# Side-chain changes in a nanobody against a Sporosarcina DUF2524 protein

The target is a DUF2524 family protein from an unclassified Sporosarcina, possibly a single domain of it. The site spans two helical stretches and the short loop between them, where alanines and larger nonpolar residues lie among charged and polar side chains.

Target sequence: MIDRIPDELEITKQQLALCKQQDCLLEKIEMKLHAMKKIAQYAAEHELTLEERTRQNKELEEHQSIIRGLEQEYGELLKQRRNDFPLQ

Starting nanobody (VHH): EVQLVESGGGLVQPGGSLRLSCAASGVTSSNSVMGWFRQAPGKGREFVATHLLPYRSGRTNYADSVKGRFTISRDNAGNSVYLQMNSLRAEDTAVYYCLFLPFGVSGEAGLTKYWGQGTQVTVSS

Every structure and effect described here is computed, and none is confirmed by experiment. Numbering runs sequentially along each chain and follows no antibody scheme.

At the start, the binder's CDR3 covers target Ala40, Ala43 and Ala44 and extends to Arg53, Asn57 and Leu60, while CDR2 meets target Leu33, Lys37 and Gln41. Each step makes one change to the incumbent, the best design so far, and is compared with it.

## Step 1: Gly104Thr

Binder Gly104, in CDR3, hydrogen bonds through its backbone to target Asn57. Threonine is predicted to be tolerated, with no gain, and the incumbent stays. The new residue packs against target Gln64 and lacks the Asn57 bond, so one contact may simply offset the other.

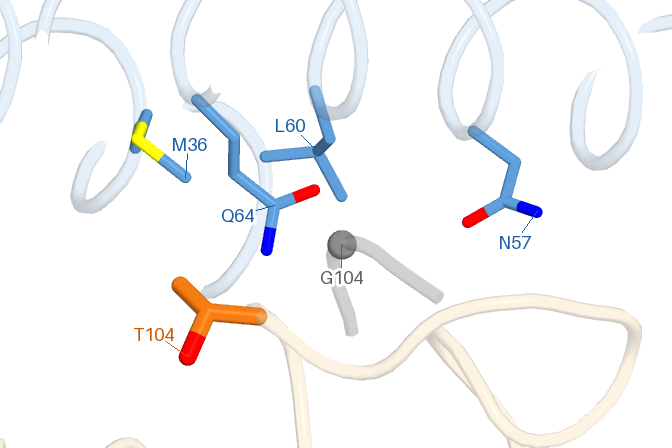
Gly104Thr, with the old residue in gray, the new side chain in orange and target Met36, Asn57, Leu60 and Gln64 in blue. In every panel, a dashed line is a polar contact in that particular model; the text follows the consensus of the predictions, so the two can differ.

## Step 2: Lys113His

In CDR3, Lys113 lies against target Ala44, hydrogen bonds to the His46 backbone and forms a salt bridge with Glu47. Histidine scores below the incumbent and is dropped. The variant has no reliable placement on the target, plausibly because a shorter, mostly neutral ring cannot replace lysine's flexible chain and charged tip.

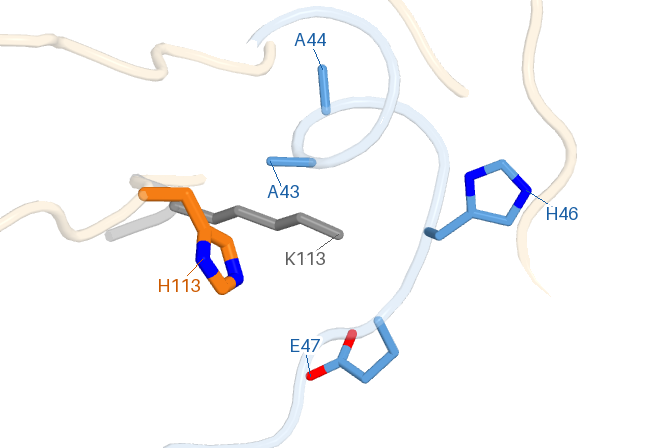
Lys113His laid onto the earlier design's pose, with target Ala43, Ala44, His46 and Glu47.

## Step 3: Arg56Phe

Arg56 of CDR2 only grazes target Leu26, Ile29 and Leu33. Phenylalanine scores about level with the incumbent and is not kept. Its ring rests against target Ile29, Leu33 and Glu71, and binder Gly110 gains a backbone hydrogen bond to target Arg53. The contacts do not explain why these additions bring no benefit.

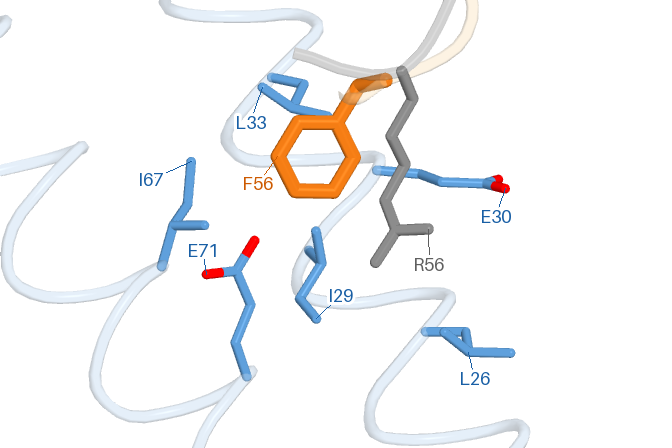
Arg56Phe among target residues including Leu26, Ile29, Leu33 and Glu71.

## Step 4: Thr112Gln

Thr112, in CDR3, hydrogen bonds to target Arg53. The change to glutamine is computed to be neutral, leaving the incumbent in place. Gln112 hardly reaches Arg53, while binder Phe37, Phe47 and Leu52 gain packing on target Glu45, Gln41 and Met36, respectively. The threonine bond appears either dispensable or offset by that packing.

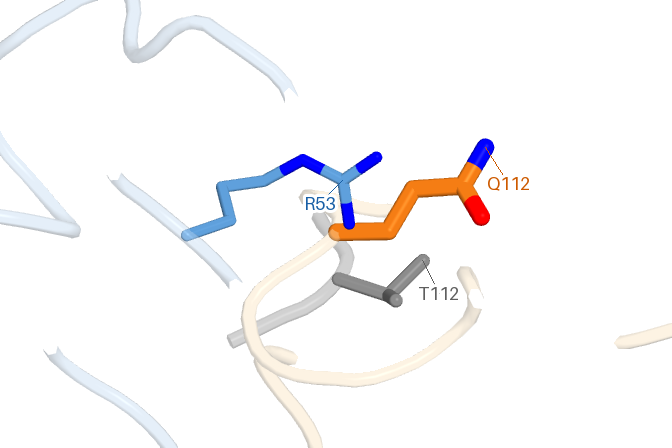
Thr112Gln beside target Arg53.

## Step 5: Arg56Glu

This change reverses the charge of CDR2 Arg56, which brushes target Leu26, Ile29 and Leu33. It is predicted to be tolerated but is not carried forward. Glutamate makes no persistent target contact. With basic, aromatic and acidic residues faring alike, the position probably contributes little.

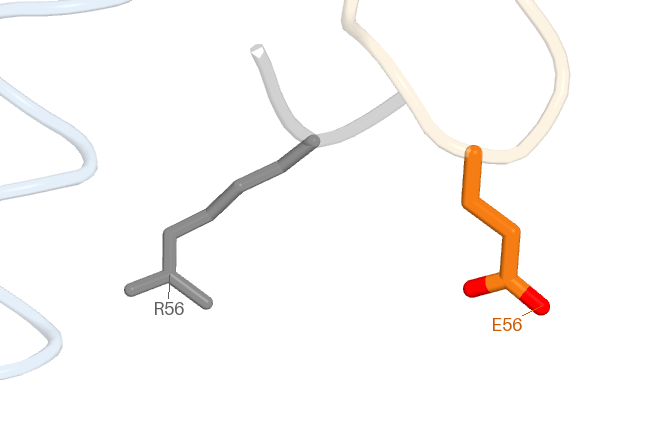
Arg56Glu with the old binder laid onto the new pose and no target residue near enough to draw.

## Step 6: Lys113Leu

Leucine replaces the CDR3 lysine that contacts target Ala44, His46 and Glu47. The change is computed to be unfavorable, and lysine stays. No dependable pose emerges. Leucine could in principle cover Ala44, but its side chain offers neither a hydrogen bond nor a charge, which suggests that nonpolar contact is insufficient here.

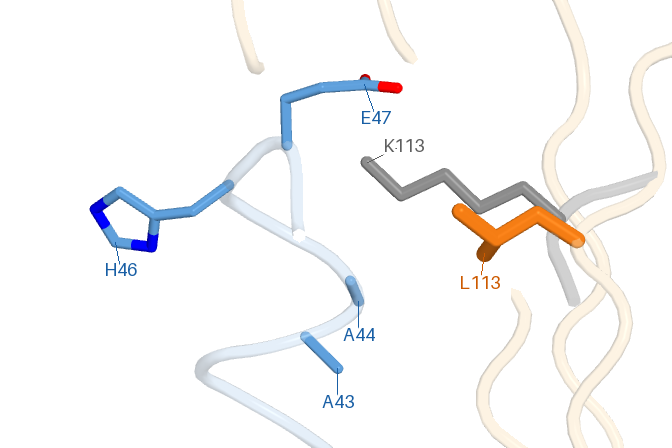
Lys113Leu superimposed on the earlier design's pose, near target Ala43, Ala44, His46 and Glu47.

## Step 7: Phe103Pro

Phe103 of CDR3 sits on a nonpolar patch formed by target Met36, Ala40 and Leu60. Proline is predicted to be damaging and is discarded. The resulting complex is too uncertain to assign contacts. Proline removes an aromatic ring that bridges both helices and also restricts the backbone, and either effect could be responsible.

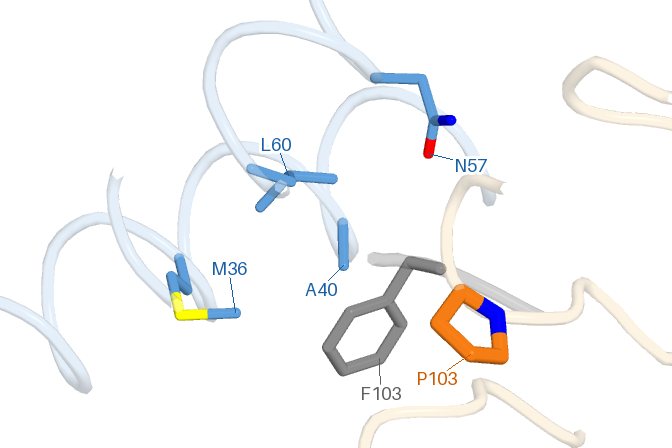
Phe103Pro laid onto the earlier design's pose, with target Met36, Ala40, Asn57 and Leu60.

## Step 8: Gly107Tyr

Gly107 lies in CDR3 and has no lasting contact with the target. The tyrosine variant scores below the incumbent, which is retained. Its placement is unreliable, and no lost contact at this position accounts for that. The loop may need glycine's backbone freedom or lack room for a large ring.

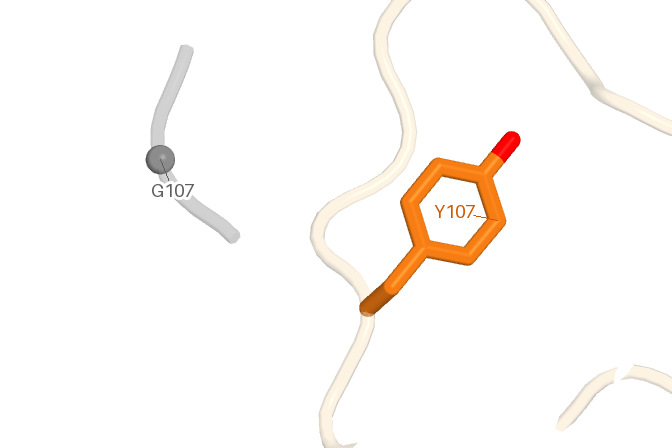
Gly107Tyr overlaid on the earlier design's pose, with no target residue close enough to show.

## Step 9: Leu111Asp

In CDR3, Leu111 nestles among target Ala43, Arg53, Gln56, Asn57 and Leu60. Aspartate is computed to be unfavorable and is not adopted. The variant finds no well-defined pose. Losing leucine's packing and stripping water from a carboxylate likely cost more than any attraction to Arg53 could repay.

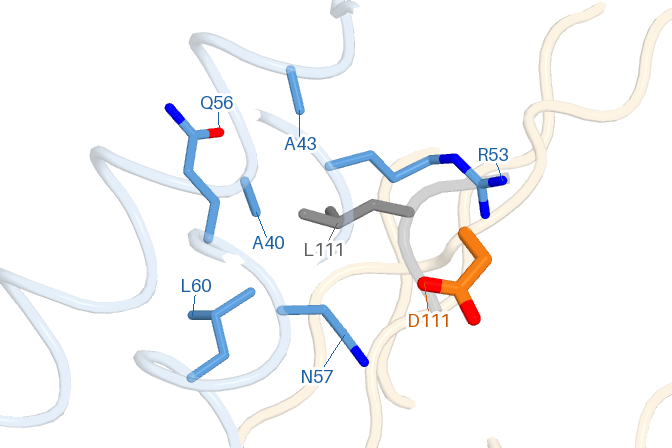
Leu111Asp laid onto the earlier design's pose, among target Ala40, Ala43, Arg53, Gln56, Asn57 and Leu60.

## Step 10: Arg59Gln

Arg59, in CDR2, makes only glancing contact with target Lys37. Glutamine scores above the incumbent, and this variant takes its place. Gln59 packs against Lys37. A shorter, neutral side chain may settle beside the lysine more readily than a bulky, positive guanidinium group, although the change does not separate shape from charge.

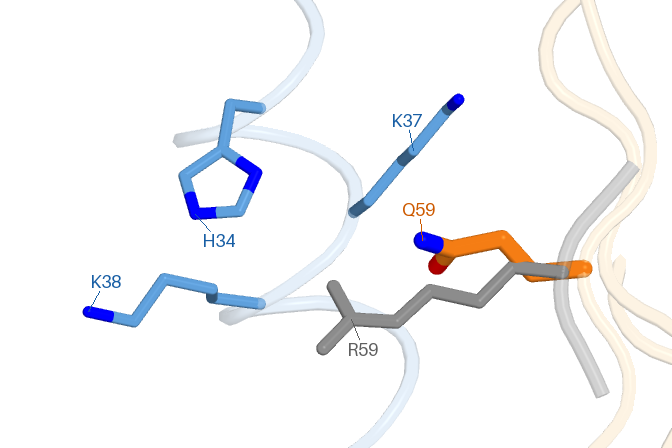
Arg59Gln beside target His34, Lys37 and Lys38.

## Step 11: Gly110Leu

Gly110 of CDR3 lightly touches target Arg53 and Asn57. Leucine is predicted to be severely damaging, so glycine remains. The variant cannot be placed with confidence. A bulky side chain may crowd the target helix or distort the turn that presents the neighboring binder Leu111.

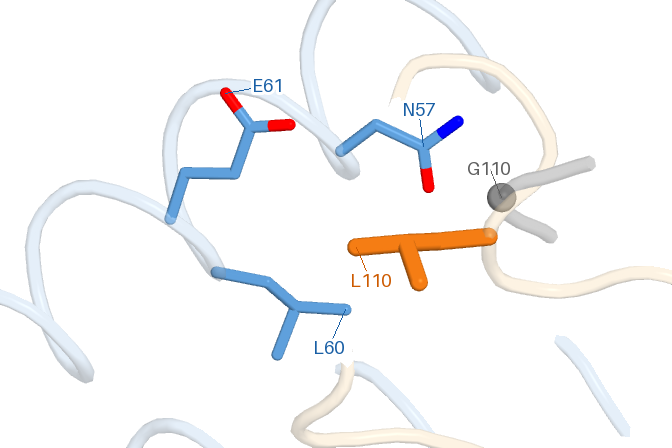
Gly110Leu with target Asn57, Leu60 and Glu61.

## Step 12: Lys113Ser

In the incumbent, CDR3 Lys113 hydrogen bonds to the backbones of target Ala43, Ala44 and His46, lies against Ala44 and pairs with Glu47. Serine scores far below it and is rejected. No trustworthy pose results. Serine can donate a hydrogen bond, but it is uncharged and probably too short to reach the carbonyls at the helix end.

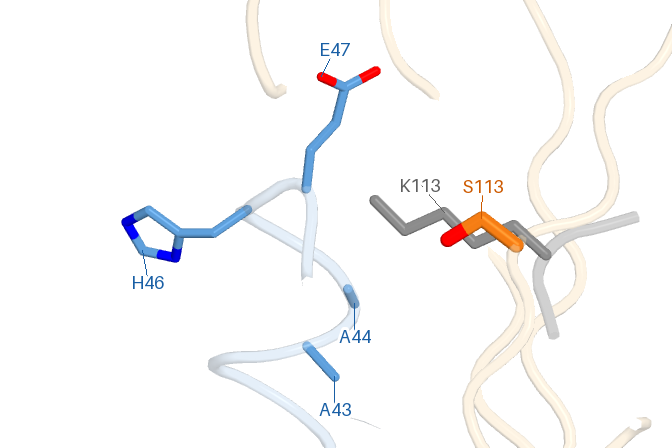
Lys113Ser near target Ala43, Ala44, His46 and Glu47.

## Step 13: Val105Pro

Val105, in CDR3, makes a backbone hydrogen bond to target Asn57. Proline is predicted to be tolerated, and the incumbent is unchanged. Pro105 instead leans on target Glu61, while target Gln64 gains a hydrogen bond from binder Asn31 and packing from binder Phe103. This part of the loop seems able to trade contacts at little cost.

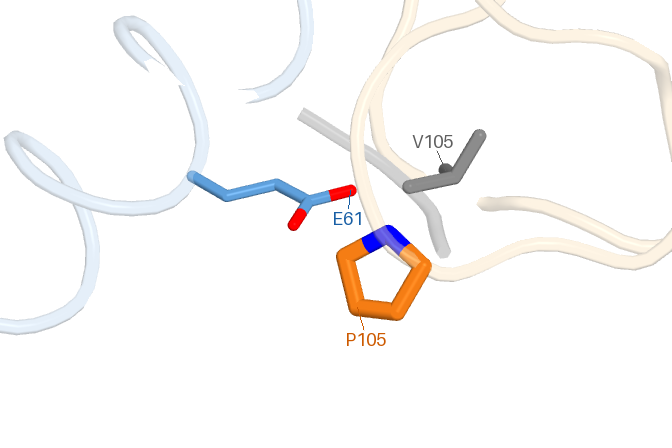
Val105Pro beside target Glu61.

## Step 14: Lys113Ala

Alanine takes the place of CDR3 Lys113, which engages the target backbone at Ala43, Ala44 and His46 and the charge of Glu47. The change is computed to be strongly unfavorable and is dropped. The pose is again uncertain. Together with histidine, leucine and serine, this points to a need for both reach and a positively charged hydrogen bond donor.

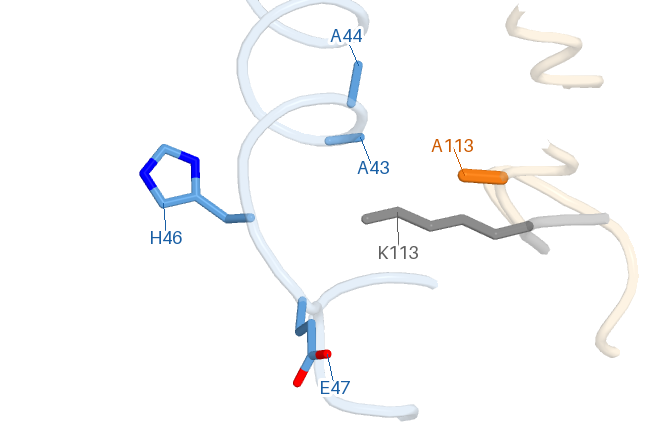
Lys113Ala with target Ala43, Ala44, His46 and Glu47.

## Step 15: Leu101Met

Leu101 of CDR3 rests on target Ala43 and Ala44. Methionine is predicted to be advantageous and joins Gln59 in the incumbent. Met101 keeps those contacts and extends to target Ala40, and binder Asn31 gains a hydrogen bond to target Gln64. Alanines leave a shallow surface on a helix, which a flexible, unbranched side chain probably follows better than leucine does.

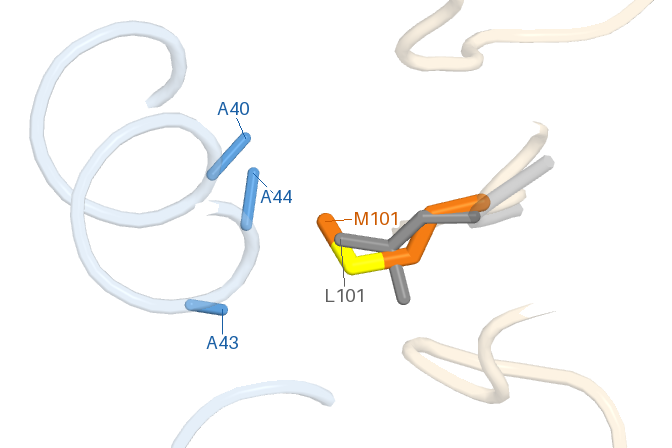
Leu101Met against target Ala40, Ala43 and Ala44.

## Step 16: Gly104Lys

CDR3 Gly104 now only skims target Asn57, Leu60, Glu61 and Gln64. Lysine scores below the incumbent and is set aside. It holds no stable target contact, even with the acidic Glu61 nearby. Since threonine is tolerated in an earlier design, the cost may come from lysine's length or charge more than from the loss of glycine.

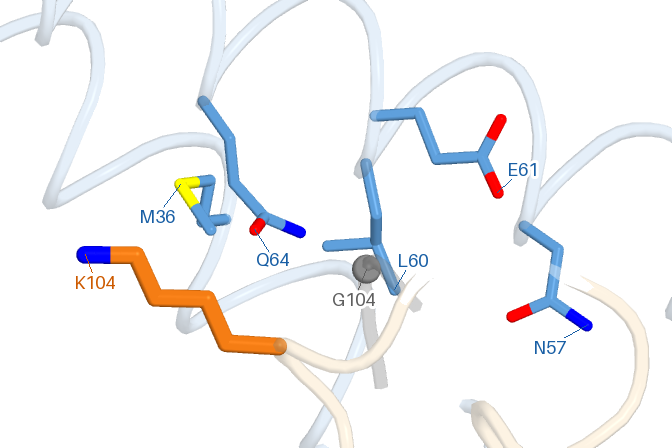
Gly104Lys with target Met36, Asn57, Leu60, Glu61 and Gln64.

## Step 17: Pro54Leu

Pro54, in CDR2, packs against target Lys37. Leucine is computed to be favorable and is carried forward with Gln59 and Met101. Leu54 covers target Leu33 and Met36 as well as Lys37. Binder Leu52 and Tyr55 gain packing on target Ala40 and Leu33, respectively, and the binder's Gly104 backbone bonds to target Gln64.

In exchange, binder Asn31 loses its bond to Gln64, and binder Gln59 and Phe103 no longer pack on target Lys37 and Met36. Broader nonpolar coverage is the likely benefit, though releasing proline's backbone constraint may also help.

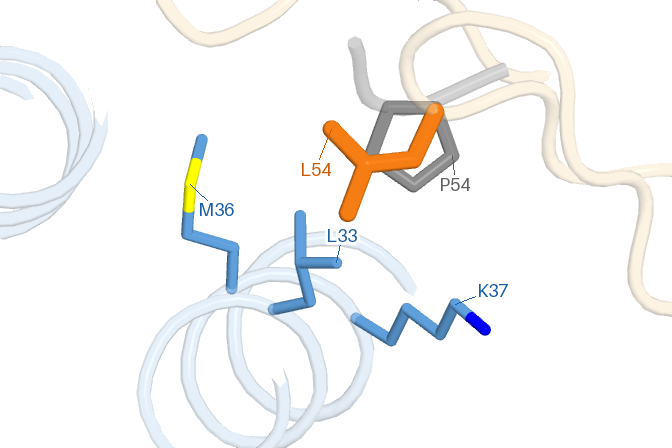
Pro54Leu against target Leu33, Met36 and Lys37.

## Step 18: Gln59Lys

Gln59 of CDR2 now has only marginal contact with target Lys37 and Gln41. Lysine scores on a par with the incumbent, so glutamine stays. Lys59 just grazes Lys37. Among backbone hydrogen bonds, binder Gly104 switches from target Gln64 to Asn57, binder Val105 also gains Asn57, and binder Glu108 and Gly110 lose target Arg53. Positive charge is thus acceptable here, so the earlier gain may reflect arginine's bulk or a local geometry that Leu54 has since altered.

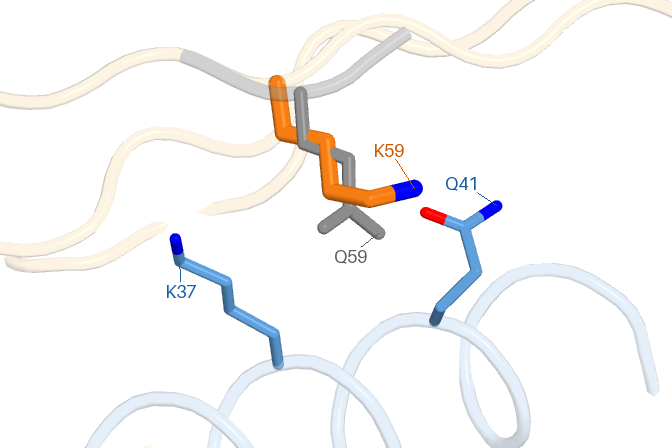
Gln59Lys beside target Lys37 and Gln41.

## The design with Pro54Leu, Arg59Gln and Leu101Met

The best design carries these three changes. It scores far above the starting nanobody, and its interface is predicted with confidence.

Final sequence: EVQLVESGGGLVQPGGSLRLSCAASGVTSSNSVMGWFRQAPGKGREFVATHLLLYRSGQTNYADSVKGRFTISRDNAGNSVYLQMNSLRAEDTAVYYCLFMPFGVSGEAGLTKYWGQGTQVTVSS

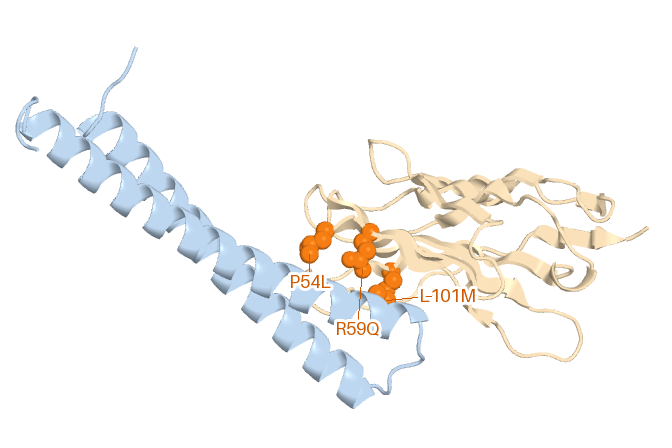
The final complex, with the target in pale blue, the binder in pale orange and the changed side chains Leu54, Gln59 and Met101 as orange spheres.

## What the target wants from a binder

The predictions favor broad nonpolar coverage of the helices. In CDR3, this means a flexible Met101 over target Ala40, Ala43 and Ala44, an aromatic Phe103 on Ala40 and Leu60, and an aliphatic Leu111 between Ala43 and the second helix. In CDR2, Leu54 extends the coverage to target Leu33 and Met36, and glutamine is preferred to arginine at binder position 59.

Among polar contacts, the clearest predicted preference is for binder Lys113 at the helix end. Its bonds to the target backbone persist in the final design while the Glu47 salt bridge does not, suggesting that capping the helix matters more. Binder Thr50 and Asn61 also hydrogen bond to target Gln41 and Glu45, but their importance is untested.

The predictions argue against replacing binder Lys113 with shorter or neutral residues, and against aspartate at 111, proline at 103, lysine at 104 and bulky side chains at Gly107 or Gly110. Binder positions 56, 105 and 112 accept the changes tried without benefit. Added contacts alone therefore do not ensure a predicted gain, and the favored changes are those that extend packing along the target helix from Leu33 to Ala44.